# Editing an antibody Fv against SarX

The target is the HTH-type transcriptional regulator SarX from Staphylococcus aureus.

Target sequence: MNTEKLETLLGFYKQYKALSEYIDKKYKLSLNDLAVLDLTMKHCKDEKVLMQSFLKTAMDELDLSRTKLLVSIRRLIEKERLSKVRSSKDERKIYIYLNNDDISKFNALFEDVEQFLNI

Starting Fv, numbered sequentially along each chain: VH: QVQLVQSGAEVKKPGASVKVSCKASGYTFNLIQINWMRQAPGQGLEWMGWISGYFGRATYADKFQGRVTFTLDTSISTAYMELSRLRSDDTAVYYCARPASIGSPPGAGFAIWGQGTLVTVSS VL: DVVMTQSPLSLPVTLGQPASISCRSSQSLVNPLGKNVLHWYLQKPGQSPQLLIYLASNRASGVPDRFSGSGSGTDFTLKISRVEAEDVGVYYCMQTLQIPPTFGQGTKLEIK

In silico complex, binder last:
């Protein structure tokens, strides 16, 4: 690998580290949380989605363990960036969704990330 | 190597619209924001807004909201700025600019600028 | 909006002498990582702006080492240790911490 390619790879590494620190300091979120949140916008924006169905999708698309995904989902709900509701018919079933405030916070967060990364 | 090449100068009448192109060359990756600035004759620089390469979504400065539209044609690596309902005080050189690369330090400013496009609005 | 104020607005300098340009912002430009998100540009006559200094103190690629940037928070300085004829033009500071990004008024450097 020539010196320019290695310098480019190290530049990406430094940018990921900087983003991770920025998001942690400003939002108290991890990069996994950002990935999970982006996926919720793709799958949960327009309707409620069964938690177990979302987990299967997220494990496949993000290559993250169920445990890591549950940690992220819990944190996003605690931070009021993702919403849940129990089924009125079967209280063991949990749905996740994005309300208007969640969507507004999503847009603000990702615009800030975009400005931070210059993308 | 990475260059932004803008369309040529334009002369317009008040009330018309202008569409300035900004073609990127010399790179293989297009997930970089394009910012638009303008500079009236003898005046300083003014940010007009930007379009996200990643989201395809534009953000406009308040004073241009409703009159300016940014678009991308990724198939030809070209960004466009269209300004409508032109007034004489829209006479300016219009610039597109972008950060150096995705691997650049975050928040590193605009390293690459187009050559500028003079738009003259006269009655 | 963050207001950026440059001084002086006109800077006549004798060749080979130092020059200094001040930029003050109406708000702190320090981001959550402790970086000052302030940049310096030179616009030579008839040309596009060119990035000189990014994040207060880092020289852009190809910029001679006679250019240096310093400062933090709200007060920033661009210094040219020995002015050359090719340094003539208008110098702008710009912040990109807050939307909208904003520029200073410009400082016109001329050789007297």
């Amino acid at each position: 690998m020539n010196t320019e390619k290695l310098e480019t790879l190290l530049g990406f590494y430094k940018q990921y580290k900087a983003l991770s620190e920025y998001i942690d300091k400003k939002y108290k979120l991890s990069l996994n949380d950002l990935a999970v949140l982006d996926l919720t916008m793709k799958h949960c924006k327009d309707e409620k989605v069964l938690m177990q169905s979302f987990l299967k999708t997220a494990m496949d698309e993000l290559d993250l363990s169920r445990t890591k995904l549950l940690v992220s989902i819990r944190r996003l709900i605690e931070k009021e960036r993702l919403s849940k509701v129990r089924s009125s018919k079967d209280e063991r079933k949990i749905y996740i969704y994005l309300n208007n405030d969640d969507i507004s916070k999503f847009n603000a967060l990702f615009e800030d990330v975009e400005q931070f990364l210059n993308i | 190597q990475v260059q932004l090449v803008q369309s040529g100068a334009e002369v317009k009448k008040p009330g018309a619209s202008v569409k300035v192109s900004c073609k990127a060359s010399g790179y293989t990756f297009n997930l970089i924001q394009i910012n638009w600035m303008r500079q009236a004759p003898g005046q300083g620089l003014e940010w007009m807004g930007w379009i996200s390469g990643y989201f395809g979504r534009a953000t406009y400065a308040d004073k241009f909201q409703g009159r300016v539209t940014f678009t991308l044609d990724t198939s030809i690596s070209t960004a466009y700025m269209e300004l409508s309902r032109l007034r004489s005080d829209d006479t300016a050189v219009y610039y597109c600019a972008r950060p150096a690369s995705i691997g650049s330090p975050p928040g590193a400013g605009f390293a690459i600028w187009g050559q500028g496009t003079l738009v003259t609005v006269s009655s | 909006d963050v207001v950026m104020t440059q001084s002086p607005l006109s800077l006549p300098v004798t060749l080979g002498q130092p020059a200094s340009i001040s930029c003050r912002s109406s708000q702190s430009l320090v981001n959550p990582l402790g970086k000052n998100v302030l940049h310096w540009y030179l616009q030579k006559p008839g040309q596009s702006p060119q990035l000189l200094i990014y994040l207060a103190s880092n020289r852009a690629s190809g910029v001679p080492d006679r250019f240096s940037g310093s400062g933090s928070g709200t007060d920033f300085t661009l210094k040219i240790s020995r002015v050359e004829a090719e340094d003539v033009g208008v110098y702008y500071c710009m912040q990109t911490l807050q939307i909208p990004p904003t520029f200073g008024q410009g400082t016109k450097l001329e050789i007297k």

All structures and binding changes described here are computational predictions, not experimental observations.

## H:P106N + H:G107D

What happens when two neighbours in the heavy chain's CDR-H3 become polar?

Result: The predicted ranking is essentially unchanged, so the starting design remains the template, the best design so far. There, H:P106 rests against target residues Q15 and F116 (only binder residues carry H: or L:), and H:G107 forms a backbone hydrogen bond with F116. The candidate's pose is too uncertain to show what replaces these contacts.

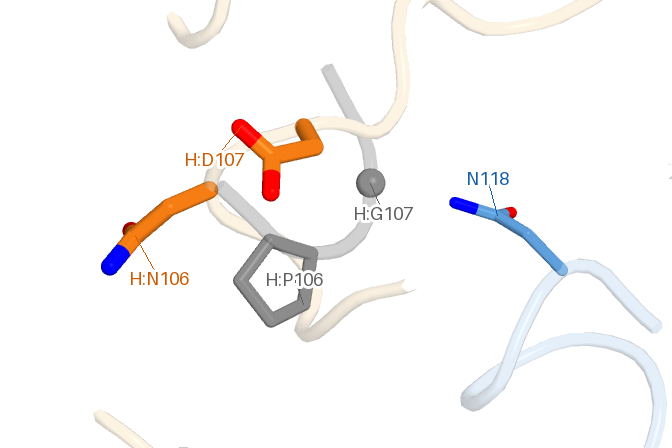
H:P106N + H:G107D near N118, with old side chains gray, new ones orange and target residues blue. Each close-up shows one of several predicted models, with close polar atoms joined by dashes; the text counts only contacts that most of the models share.

## H:S52Y + H:P105E

How does the binder fare with tyrosine in CDR-H2 and glutamate in CDR-H3?

Result: The candidate ranks lower and is dropped. In the template, H:S52 grazes E114 and I119, and H:P105 grazes N118. Neither replacement is placed reliably, leaving the loss unexplained.

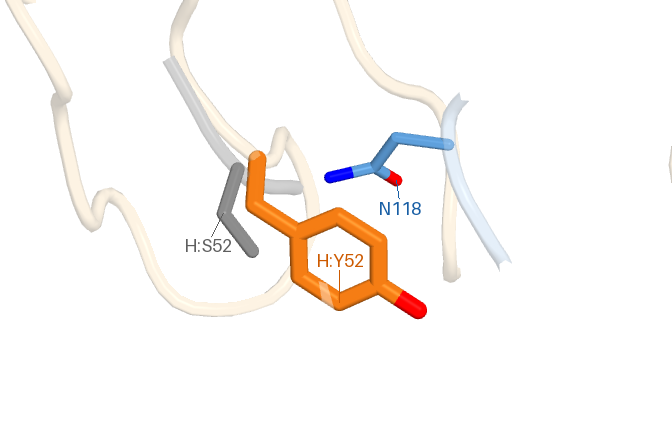
H:S52Y, shown with target N118.

## H:L31D + H:S52K

What follows from an acid in CDR-H1 and a base in CDR-H2?

Result: The pair is predicted to weaken binding, and the template stays. H:L31 has no lasting target contact to lose, and the new pose is uncertain. Both larger replacements for H:S52 accompany losses, which may mean space is tight there, though neither is tested alone.

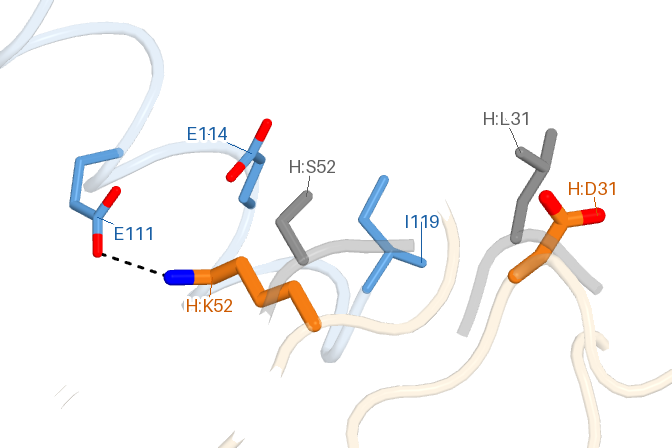
H:S52K + H:L31D, shown with target E111, E114 and I119.

## H:L31V + H:I102Q + H:S104H

Does it matter if H:L31 shrinks while CDR-H3 takes glutamine and histidine?

Result: The candidate ranks about level and is not kept. H:I102 lies against F12 and hydrogen bonds to Q15 through its backbone, whereas glutamine only brushes T8. Neither the valine nor the histidine engages the target steadily. New hydrogen bonds from H:Y27 to E4 and H:W50 to E114 may compensate.

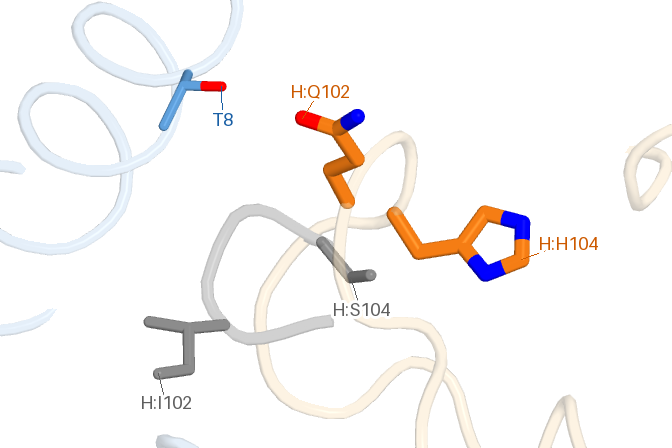
H:I102Q + H:S104H, shown with target T8.

## H:I32L + L:Q98E

What comes of moving a side-chain branch in CDR-H1 and adding a charge to the light chain's CDR-L3?

Result: A large predicted gain makes this the template. H:I32 hardly reaches N118, but leucine, which branches farther from the backbone, settles against it. Nearby, H:F29 meets T8 and H:L31 meets F12, although L:T96 loses its backbone hydrogen bond to Q115. Neither L:Q98 nor L:E98 holds a steady contact, so a better-seated CDR-H1 is a plausible cause, but the edits are not tested separately.

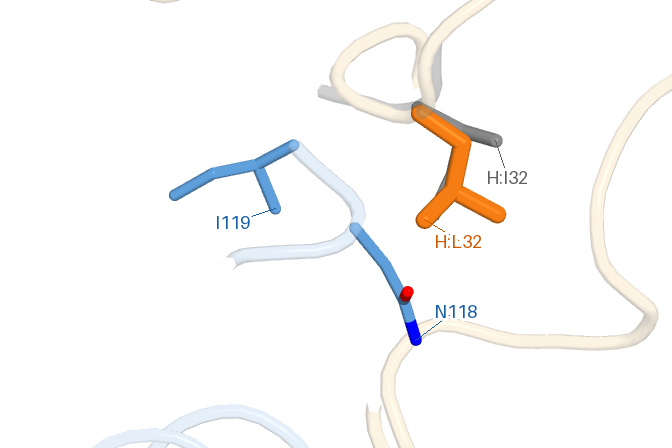
H:I32L, shown with target N118 and I119.

## H:Y54L + H:G107N + L:T96N

How does a leucine in CDR-H2 combine with an asparagine in each CDR3?

Result: The prediction hardly moves, and the template stands. Leucine preserves the tyrosine's contact with I119. H:N107 lies against F116 and bonds to it backbone to backbone, while the L:N96 backbone bonds to Q115. CDR-H1 loses its recent contacts with T8, F12 and N118, perhaps cancelling these additions.

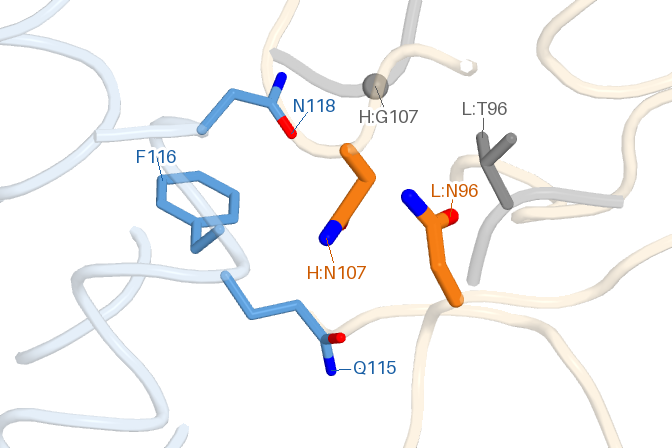
H:G107N + L:T96N, shown with target Q115, F116 and N118.

## L:T96N + L:P101N

What do two asparagines in CDR-L3 do?

Result: The modelled interface deteriorates, so neither is kept. Where the old residues make no steady contact, both asparagines hydrogen bond to Q115, and L:N96 also bonds to N118. However, H:F29 leaves T8 and H:L31 leaves F12. Polar groups must shed water to pair up, so the new bonds may not repay the lost packing.

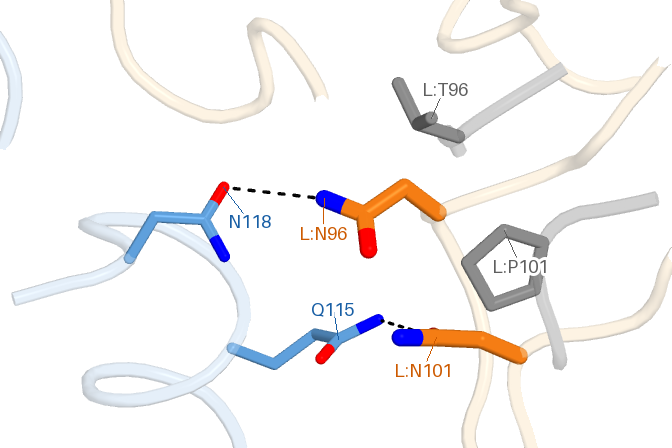
L:T96N + L:P101N, shown with target Q115 and N118.

## H:L31F + H:L32I

What if H:L31 becomes aromatic and its neighbour returns to isoleucine?

Result: This is a predicted loss, and both leucines stay. H:F31 gives up F12 and only skims N118 and I119, while H:I32 loosens the contact with N118. The salt bridge from H:R57 to E114 also disappears. Side-chain shape seems to matter in this loop, though either edit could be responsible.

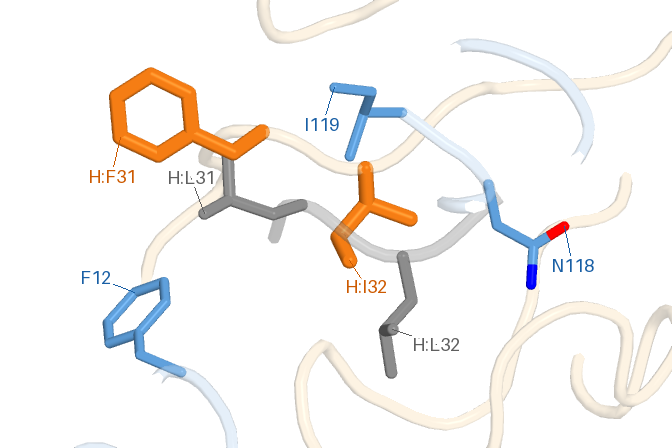
H:L31F + H:L32I, shown with target F12, N118 and I119.

## H:Y54I + H:F55H

How does CDR-H2 respond to isoleucine and histidine side by side?

Result: The candidate ranks lower and is set aside. H:I54 still touches I119. H:F55 covers E114 and I119, whereas histidine offers only a hydrogen bond to E114, and H:Q33 also loses I119. This suggests that the target's greasy terminal residue prefers nonpolar cover.

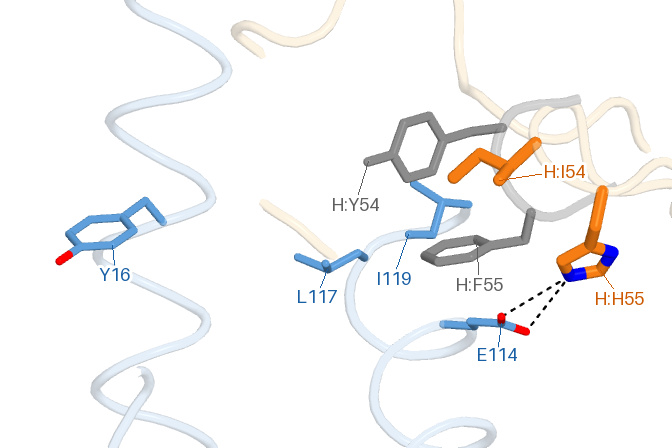
H:F55H + H:Y54I, shown with target Y16, E114, L117 and I119.

## H:Q33P + H:I102P + H:P106G

What is the effect of introducing two prolines and removing another?

Result: The modelled interface deteriorates sharply, and the template is retained. H:Q33 hydrogen bonds to the backbones of E114 and N118, H:I102 nestles among T8, G11, F12, Q15 and I119, and H:P106 meets A18 and F116. No dependable pose emerges for the candidate. Proline lacks a backbone hydrogen bond donor and glycine adds flexibility, so the loops may lose their fit.

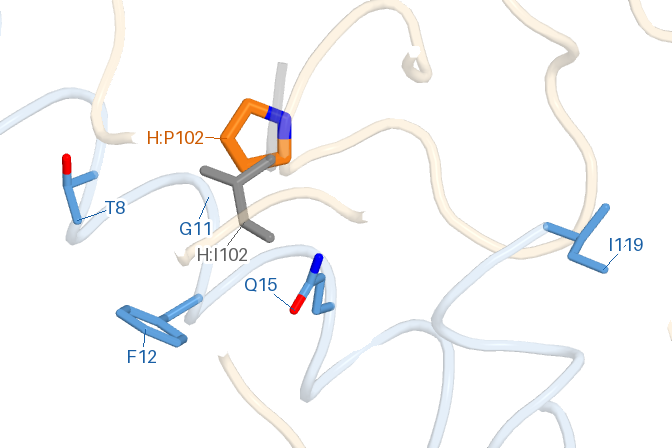
H:I102P, shown with target T8, G11, F12, Q15 and I119.

## H:R57H + L:L33K

What happens when CDR-H2 trades arginine for histidine and CDR-L1 takes a lysine?

Result: The edits are predicted to weaken binding greatly and are discarded. They remove the arginine that pairs with E114 and the leucine that sits against E21, Y22 and F116. The new geometry is uncertain, but a shorter, mostly neutral histidine probably cannot sustain the salt bridge, and lysine may suit the aromatic patch poorly.

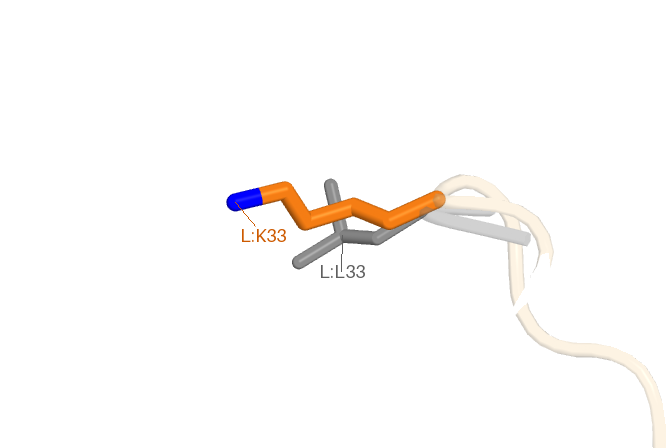
L:L33K, with no target residue near enough to be drawn.

## H:R57N + H:I102L + L:P32G

Where do these edits across CDR-H2, CDR-H3 and CDR-L1 leave the candidate?

Result: It ranks far lower, leaving the template in place. Asparagine lacks the charge that H:R57 offers E114, and glycine lacks the ring that L:P32 sets against Y22 and K26. H:I102L is chemically milder, but without a trustworthy pose the loss cannot be apportioned.

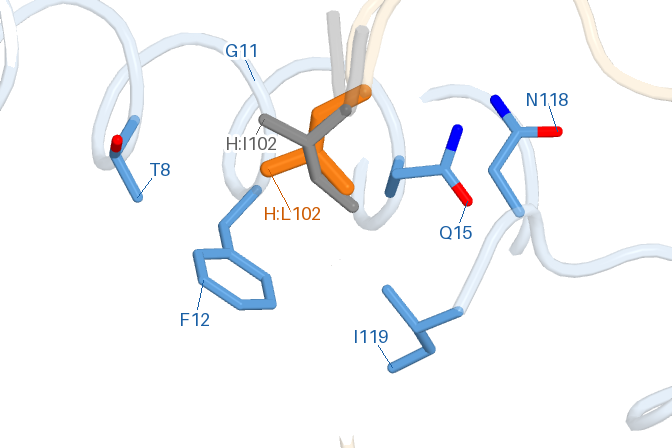
H:I102L, shown with target T8, G11, F12, Q15, N118 and I119.

## H:Y54L + H:P99R + H:G107N

How do H:Y54L and H:G107N fare alongside an arginine in CDR-H3?

Result: The modelled interface improves, and all three edits enter the template. H:P99 touches only N118, while the long arginine keeps that contact and hydrogen bonds to Q15 and the L117 backbone. H:L54 retains I119, and H:N107 again bonds to F116, though H:L31 and H:L32 lose F12 and N118. The same two edits ranked level when joined by L:T96N, which points toward the arginine without isolating it.

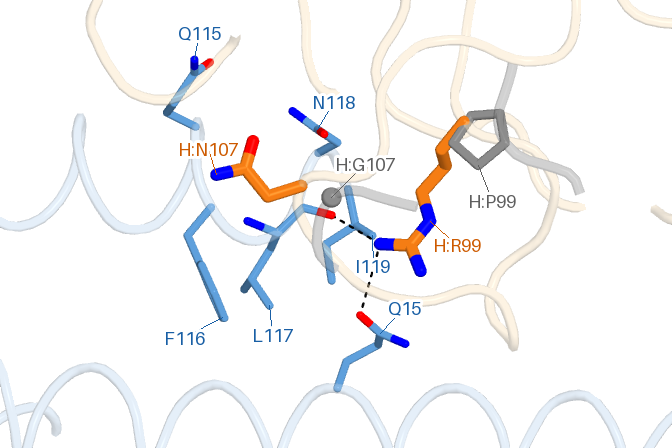
H:P99R + H:G107N, shown with target Q15 and Q115 through I119.

## H:L54F + H:I102L + L:T96N

What does phenylalanine in CDR-H2 do when H:I102L and L:T96N accompany it?

Result: There is a slight predicted gain, and the candidate becomes the template. The larger H:F54 reaches F12 as well as I119. H:L102 keeps the isoleucine's contacts apart from T8, and L:N96 adds a hydrogen bond to N118. Broader hydrophobic cover and the extra bond may both contribute.

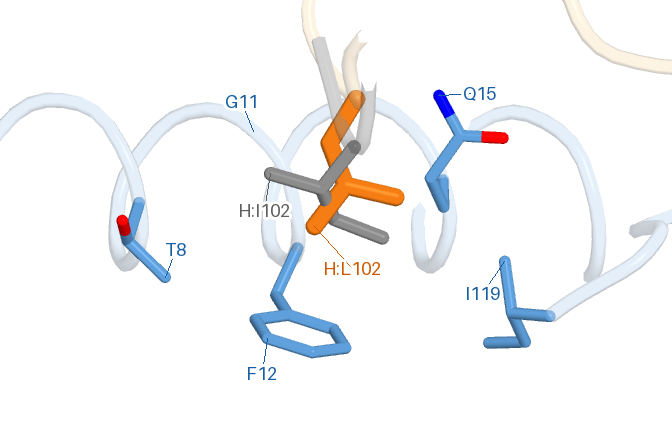
H:I102L, shown with target T8, G11, F12, Q15 and I119.

## H:R57M + H:R99Q

What if two arginines give way to neutral side chains?

Result: The predicted loss is large, so the arginines remain. Methionine cannot form the salt bridge to E114 and also loses F110. The shorter glutamine only brushes Q15, N118 and I119, without the bonds to Q15 and L117. H:Q33 loses its bonds to E114 and N118 too. Charge and reach probably both matter.

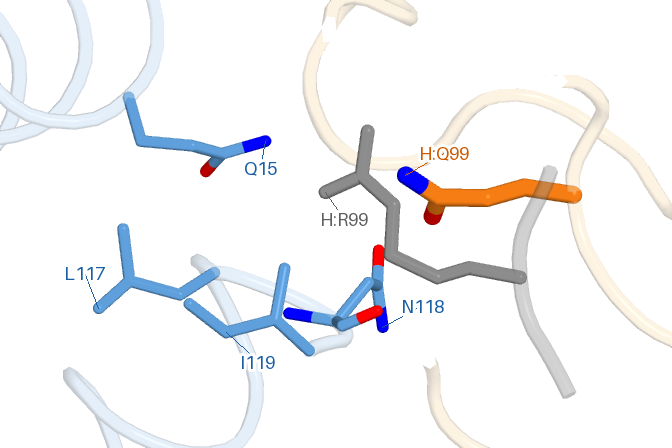
H:R99Q, shown with target Q15, L117, N118 and I119.

## Which design ranks highest?

The best design carries H:I32L + H:Y54F + H:P99R + H:I102L + H:G107N + L:T96N + L:Q98E. It ranks far higher than the start, and its interface is predicted with moderate confidence.

Final sequence: VH: QVQLVQSGAEVKKPGASVKVSCKASGYTFNLLQINWMRQAPGQGLEWMGWISGFFGRATYADKFQGRVTFTLDTSISTAYMELSRLRSDDTAVYYCARRASLGSPPNAGFAIWGQGTLVTVSS VL: DVVMTQSPLSLPVTLGQPASISCRSSQSLVNPLGKNVLHWYLQKPGQSPQLLIYLASNRASGVPDRFSGSGSGTDFTLKISRVEAEDVGVYYCMQNLEIPPTFGQGTKLEIK

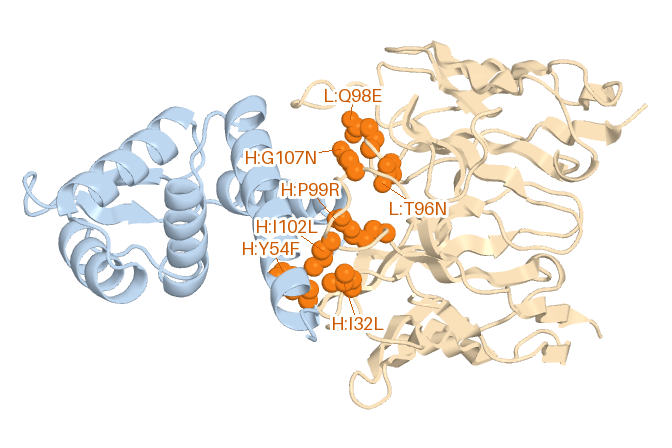
The final complex, with SarX pale blue, the binder pale orange and side chains that differ from the start as orange spheres.

## What does SarX want from a binder?

The predictions favor a binder that grips the end of the target, F110 through I119, together with the helix bearing F12 and Q15. Because edits always come in groups, preferences at single positions are inferences.

Nonpolar cover comes from aromatic H:F54 and H:F55 around I119, leucine or isoleucine at H:102 against F12, and H:P106, L:P32 and L:L33 across the patch formed by Y22 and F116. Leucine at H:32, paired with L:E98, accompanies the largest predicted gain, although its N118 contact does not persist.

The favored polar anchors are H:R57 against E114, H:R99 spanning Q15 and the L117 backbone, and H:Q33 bonding to N118 and the E114 backbone. H:N107 and L:N96 add bonds to F116, Q115 and N118, with less certain benefit.

The predictions disfavor combinations that remove either arginine, enlarge H:S52, make H:F55 or L:L33 polar, or put proline at H:33 and H:102. Extra hydrogen bonds do not reliably raise the ranking when packing is lost elsewhere.